Student: The target is the DUF695 domain-containing protein.

Target sequence: MTYEFCLEYGTYPLKNVLADLDEGNEAPDFIKGNTDLVEKLDRLNNHFHQLFLVIESQFFFVGHDKPELLALVKKEHSEIVTILEKDYPNETIKIERFYWE

Starting minibinder: MPSSELHRFRVELELDDGDIVSVEVSNRETEEEIAEKIRRVTGIETFRLINISEEKDEEAFMAMVAIIQRIYRELR

Tutor: All the structures and binding outcomes here are computed predictions, not measurements.

Student: Is F61K+Q69Y likely to make the binder stickier toward the target?

Tutor: No, likely less sticky, so the starting design remains the incumbent. In the binder's second helix, an aromatic ring gives way to a charge and an amide to a bulky ring. Neither design has a reliable placement on the target, so contacts can't explain the drop.

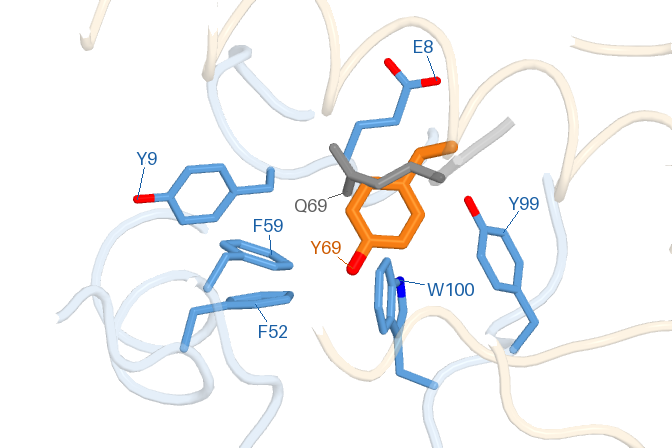
Binder mutation Q69Y near target E8, Y9, Y99 and W100, with the old side chain gray, the new one orange and target residues blue. Only one of the repeated predictions is pictured each time, with dashes for its possible hydrogen bonds; the text counts only contacts that most of the models share.

Student: If R76T went into the binder, would the complex be more or less stable?

Tutor: About equally stable, by prediction. The binder's terminal residue loses its positive side chain, and the threonine hydrogen-bonds to target R97, including through its backbone. The incumbent's pose is too uncertain for comparing contacts, and the mutation isn't kept.

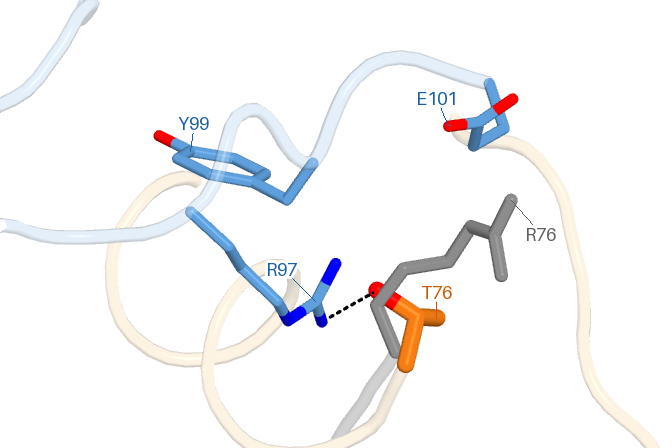
Binder mutation R76T beside target R97, Y99 and E101.

Student: What consequence does N51Q+R76Q have for binding?

Tutor: Essentially none is predicted, so the incumbent stays. The amide at binder position 51, in the third strand, gets longer, and the terminal side chain becomes neutral. Neither design docks convincingly.

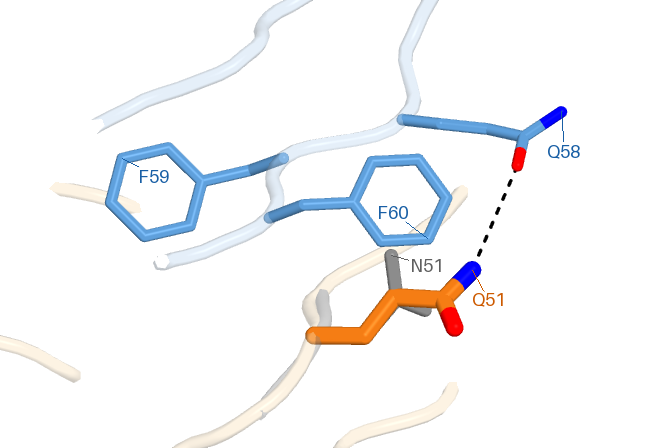
Binder mutation N51Q beside target Q58, F59 and F60.

Student: Before I put E58D+Y72Q on the order sheet, does it hurt binding?

Tutor: Yes, predicted binding suffers, so leave it off. The binder's second helix has an acidic side chain shortened and an aromatic ring removed. Without a trustworthy pose, I can't blame either mutation.

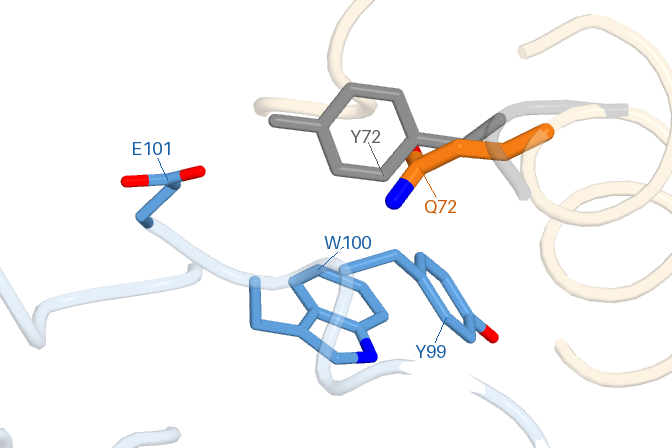
Binder mutation Y72Q beside target Y99, W100 and E101.

Student: After I52T+R73D, how well does this binder bind?

Tutor: Probably less well than the incumbent, the predictions say, so it is dropped. A hydrophobic residue in the third strand becomes smaller and polar, while a charge in the second helix is reversed. The placement stays uncertain, and so does the cause.

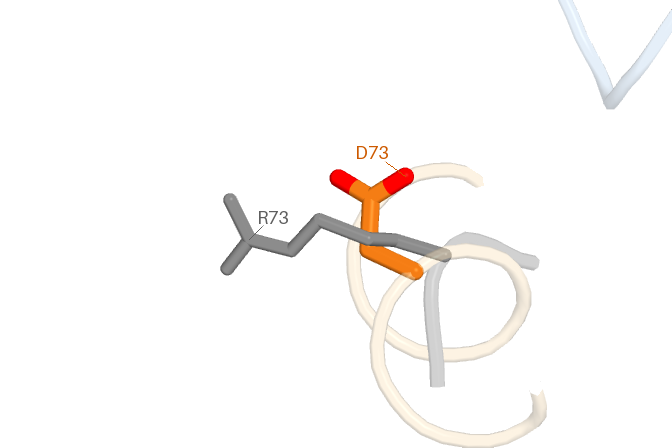
Binder mutation R73D, with the old binder laid onto the new pose.

Student: In which direction does L49I push binding?

Tutor: Nowhere; predicted binding stays put, as does the incumbent. This third-strand mutation moves a branch point while preserving size and hydrophobicity, and no dependable pose emerges.

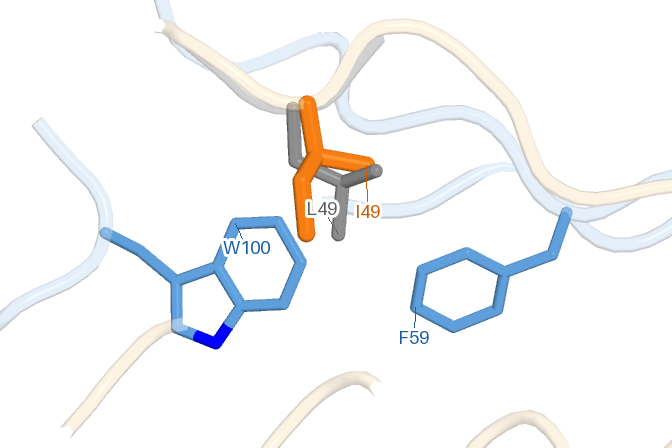
Binder mutation L49I beside target F59 and W100.

Student: Is N51K+E54G likely to make the binder stickier?

Tutor: Yes, likely far stickier, and this variant becomes the incumbent. The model now has a credible pose, with the binder's third strand paired against a target strand. Binder K51 hydrogen-bonds to target Q58 and rests against target F60, while binder G54 makes a backbone-to-backbone hydrogen bond with target S57.

Lysine offers both a polar tip and a hydrocarbon stem that can lie on a ring. Glycine removes a negative charge and frees the backbone, which may help the end of the strand fit. The mutations arrive together, so neither gets sole credit.

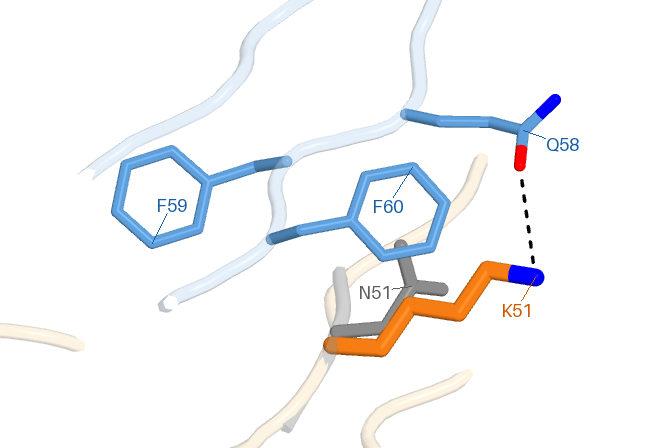
Binder mutation N51K beside target Q58, F59 and F60.

Student: If A66F+R76Q went in, would the complex be more or less stable?

Tutor: More stable, by prediction, and both mutations join the incumbent. In the binder's second helix, A66 has no consistent target contact, whereas F66 reaches target G10 and T11. At the binder's tail, Q76 lies against target Y99 as the arginine does, and adds a backbone hydrogen bond to target R97. The ring may cover surface that alanine can't reach, and a neutral residue may sit more easily beside R97, but their contributions aren't separated.

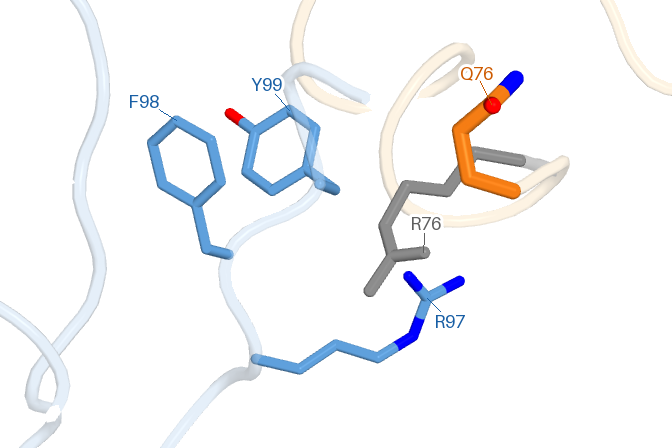
Binder mutation R76Q beside target R97, F98 and Y99.

Student: What consequence does I52K have for binding?

Tutor: Predicted binding becomes much weaker, so isoleucine stays. Binder I52 both pairs its backbone with target F59 and nestles against that residue. With lysine, the model no longer finds a reliable pose. Putting a charge into this hydrophobic contact probably disrupts the strand pairing.

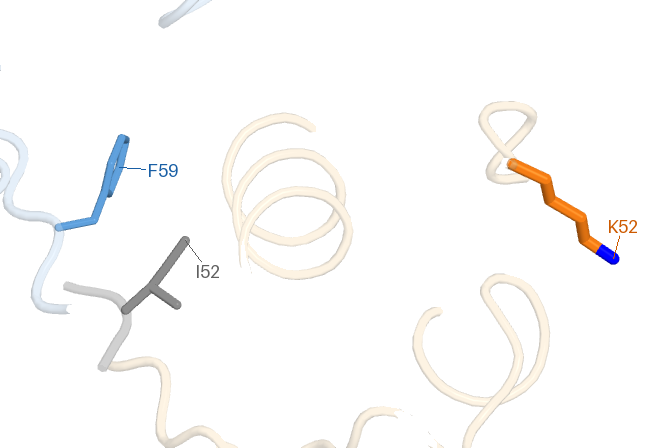
Binder mutation I52K beside target F59, with the variant laid onto the earlier design's pose.

Student: Before I order K51L+I52V, does it hurt binding?

Tutor: No, it's predicted to be essentially neutral, and the incumbent stands. Binder L51 gives up the hydrogen bond to target Q58 but touches both Q58 and F60. Binder V52 preserves the backbone bond and packing with target F59. This suggests that lysine's charge is dispensable at 51 and that a smaller branched hydrophobe can serve at 52.

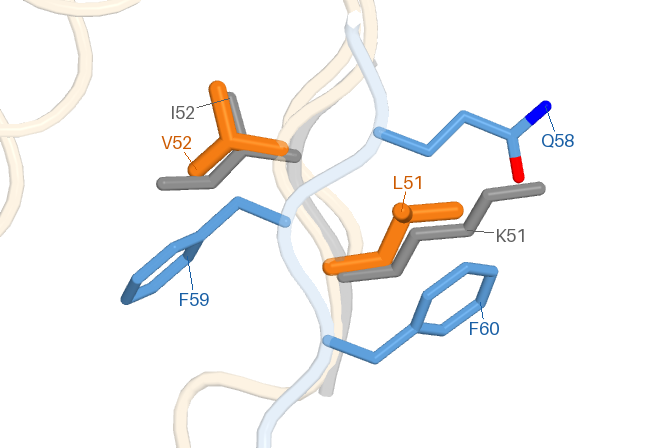
Binder mutations K51L+I52V beside target Q58, F59 and F60.

Student: After I52L+Y72F, how well does it bind?

Tutor: Probably less well than before, according to the model, so neither mutation is kept. Binder L52 retains its backbone bond and packing with target F59, and binder F72 still lies against target Y99 and W100. Elsewhere, binder L49 gains contact with target F59, while binder Q76 loses its packing against target Y99. Leucine's different branching or the missing tyrosine hydroxyl might alter the fit, but these contacts don't settle it.

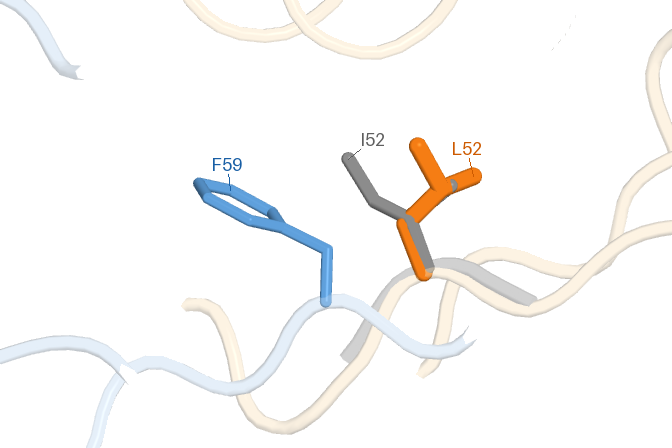
Binder mutation I52L beside target F59.

Student: In which direction does E12T push binding?

Tutor: Nowhere much in the prediction, so the incumbent is unchanged. Binder position 12 is in the first strand, where neither glutamate nor threonine keeps in contact with the target. That probably explains why losing the charge matters so little.

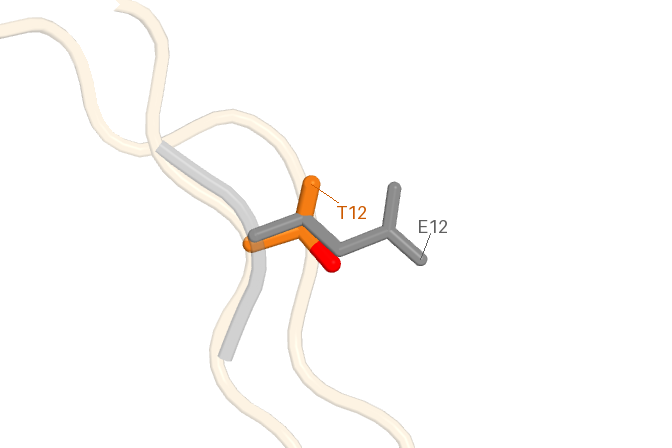
Binder mutation E12T, with no target residue near enough to draw.

Student: Is I50L+E58Q likely to make the binder stickier?

Tutor: No, likely unchanged, and the variant is set aside. Binder position 50 holds target F61 through a backbone-to-backbone hydrogen bond, which leucine also supplies. The binder's new Q58, in the second helix, hydrogen-bonds to target S57 and to the backbone of target E56 and S57. Meanwhile, binder R48 loses contact with target E101.

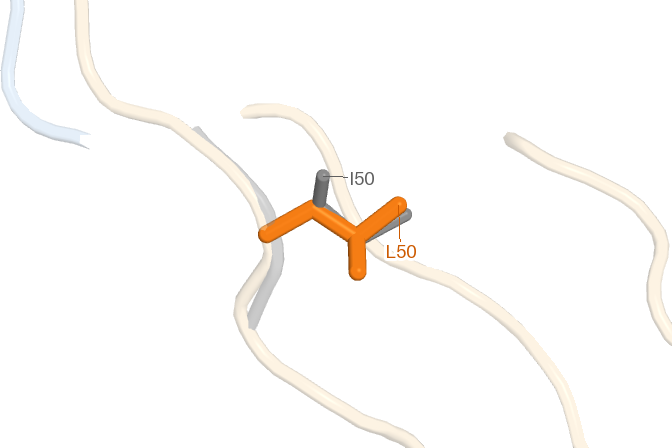
Binder mutation I50L in close-up.

Student: If E58Q went in alone, would the complex be more or less stable?

Tutor: About equally stable, as modelled, so the incumbent keeps E58. That glutamate has no persistent target contact, while glutamine touches target E56 and hydrogen-bonds to its backbone and to target S57. Such bonds may only replace ones made with water, so extra contacts needn't bring a gain.

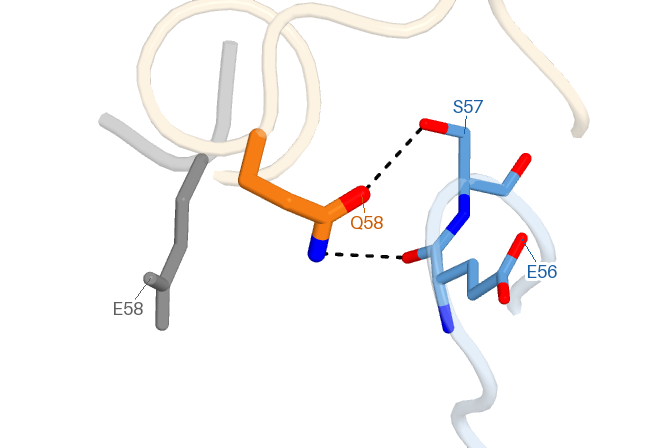
Binder mutation E58Q beside target E56 and S57.

Student: What consequence does K51D+G54E have for binding?

Tutor: Binding is predicted to become far weaker, and the incumbent stays. Binder D51 still touches target F60 but loses the hydrogen bond to target Q58. Binder E54 retains the backbone bond to target S57, yet its neighbor E55 loses its own bond to that residue. Binder S53 gains contact with target Q58.

Both mutations add negative charge to the pairing strand, which may be unwelcome near target E56, and losing glycine's flexibility may also matter. I can't divide the loss between them.

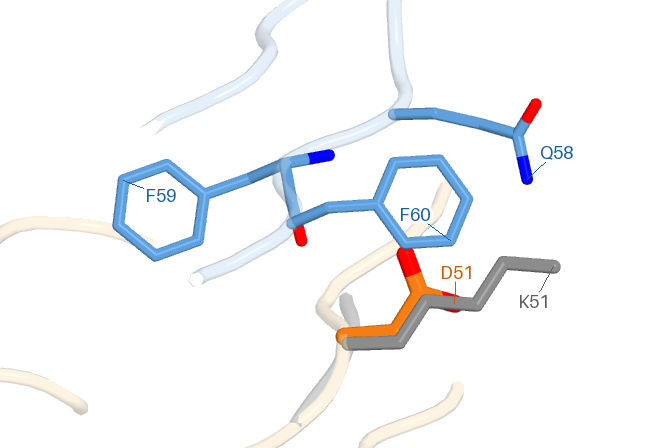
Binder mutation K51D beside target Q58, F59 and F60.

Student: Before I put M1G on the order sheet, does it hurt binding?

Tutor: No, it's actually predicted to help, and it enters the incumbent. Neither methionine nor glycine at the binder's first position makes lasting contact with the target. Elsewhere, binder F66 gains packing against target Y9, and binder Q69 gains a hydrogen bond to target Y99. The second helix may be better seated, but the contacts don't show how this mutation would cause that.

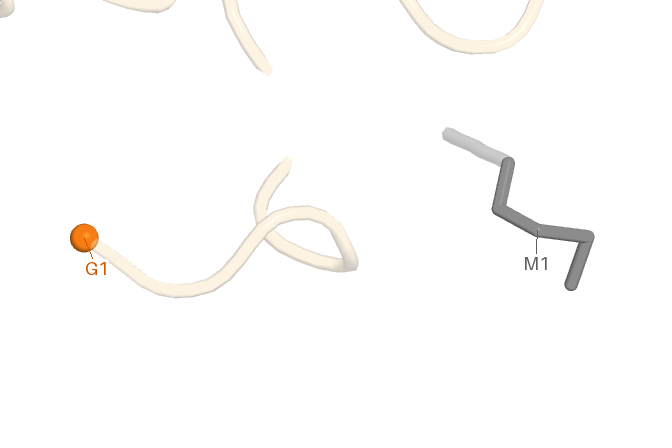
Binder mutation M1G, with the old binder laid onto the new pose.

Student: After I50L+K51Q, how well does it bind?

Tutor: Probably about as well as before, by prediction, so the pair isn't adopted. Binder L50 maintains the backbone bond with target F61. Binder Q51, like lysine, hydrogen-bonds to target Q58 and leans on target F60, so a fairly long neutral side chain seems able to do the same job.

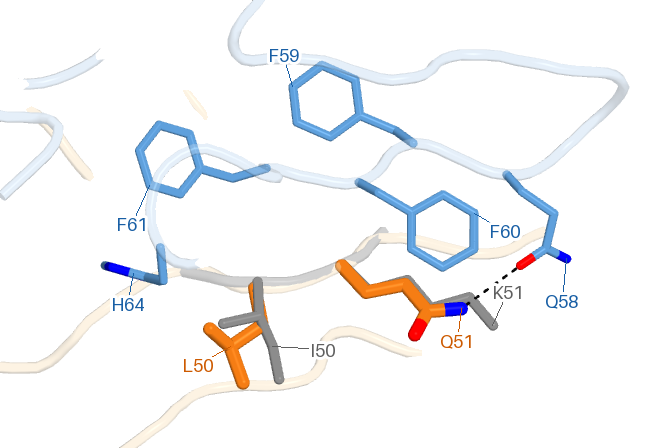
Binder mutations I50L+K51Q beside target Q58, F59, F60, F61 and H64.

Student: In which direction does F66K push binding?

Tutor: Downward in the prediction, so phenylalanine stays. Binder F66 covers target Y9 and G10, whereas lysine only grazes target L21. The hydrogen bond from binder Q69 to target Y99 also disappears. A flexible, charged side chain is probably a poor substitute for a broad ring against this loop.

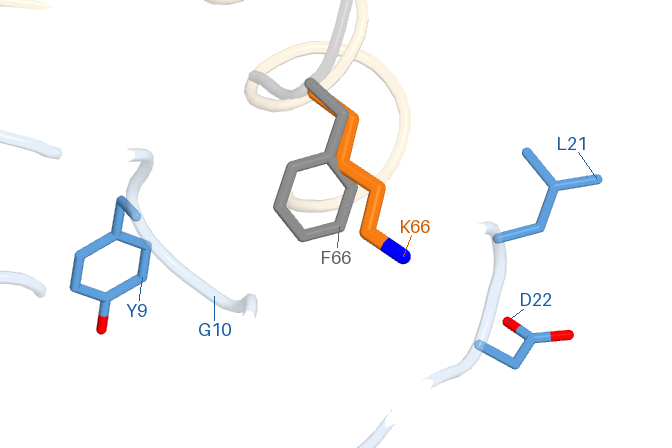
Binder mutation F66K near target Y9, G10, L21 and D22.

Student: Which design comes out best overall?

Tutor: The one carrying M1G+N51K+E54G+A66F+R76Q, which has a confidently modelled interface and is predicted to bind far better than the start.

Final sequence: GPSSELHRFRVELELDDGDIVSVEVSNRETEEEIAEKIRRVTGIETFRLIKISGEKDEEAFMAMVFIIQRIYRELQ

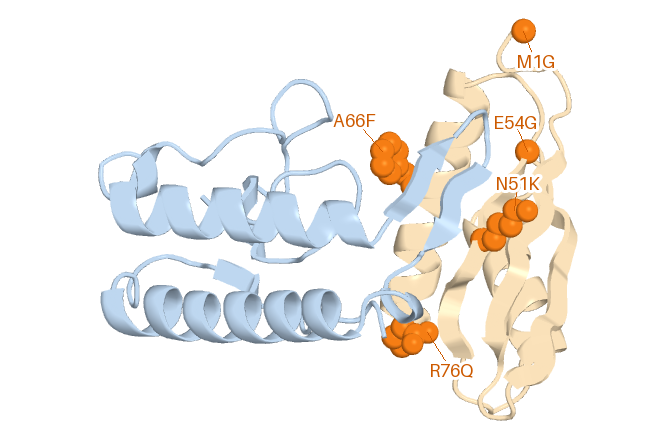
The whole final complex, with the target pale blue, the binder pale orange and side chains that differ from the start as orange spheres.

Student: What does this target want from a binder?

Tutor: The predictions favor a paired strand with a helix packed alongside. Binder positions 50, 52 and 54 make backbone bonds with target F61, F59 and S57, respectively. Position 50 accepts isoleucine or leucine, while 52 favors a hydrophobe such as isoleucine, with valine tolerated alongside K51L. Position 51 suits a side chain that reaches target Q58 and F60, as lysine, glutamine and leucine do. Glycine is favored at 54, though it is never changed alone.

On the helix, the predictions favor phenylalanine at 66 against target Y9 and G10. Binder Q69 hydrogen-bonds to target Y9 and Y99, binder Y72 lies against target Y99 and W100, and binder R73 forms salt bridges with target E4 and E8. Binder F61 and V65 cover target F59, and the tail's Q76 meets target R97 and Y99. Apart from F66, these roles rest on modelled contacts and paired mutations at most.

The predictions argue against lysine at binder positions 52 or 66, acidic residues at 51 and 54 together, and the seemingly conservative I52L+Y72F.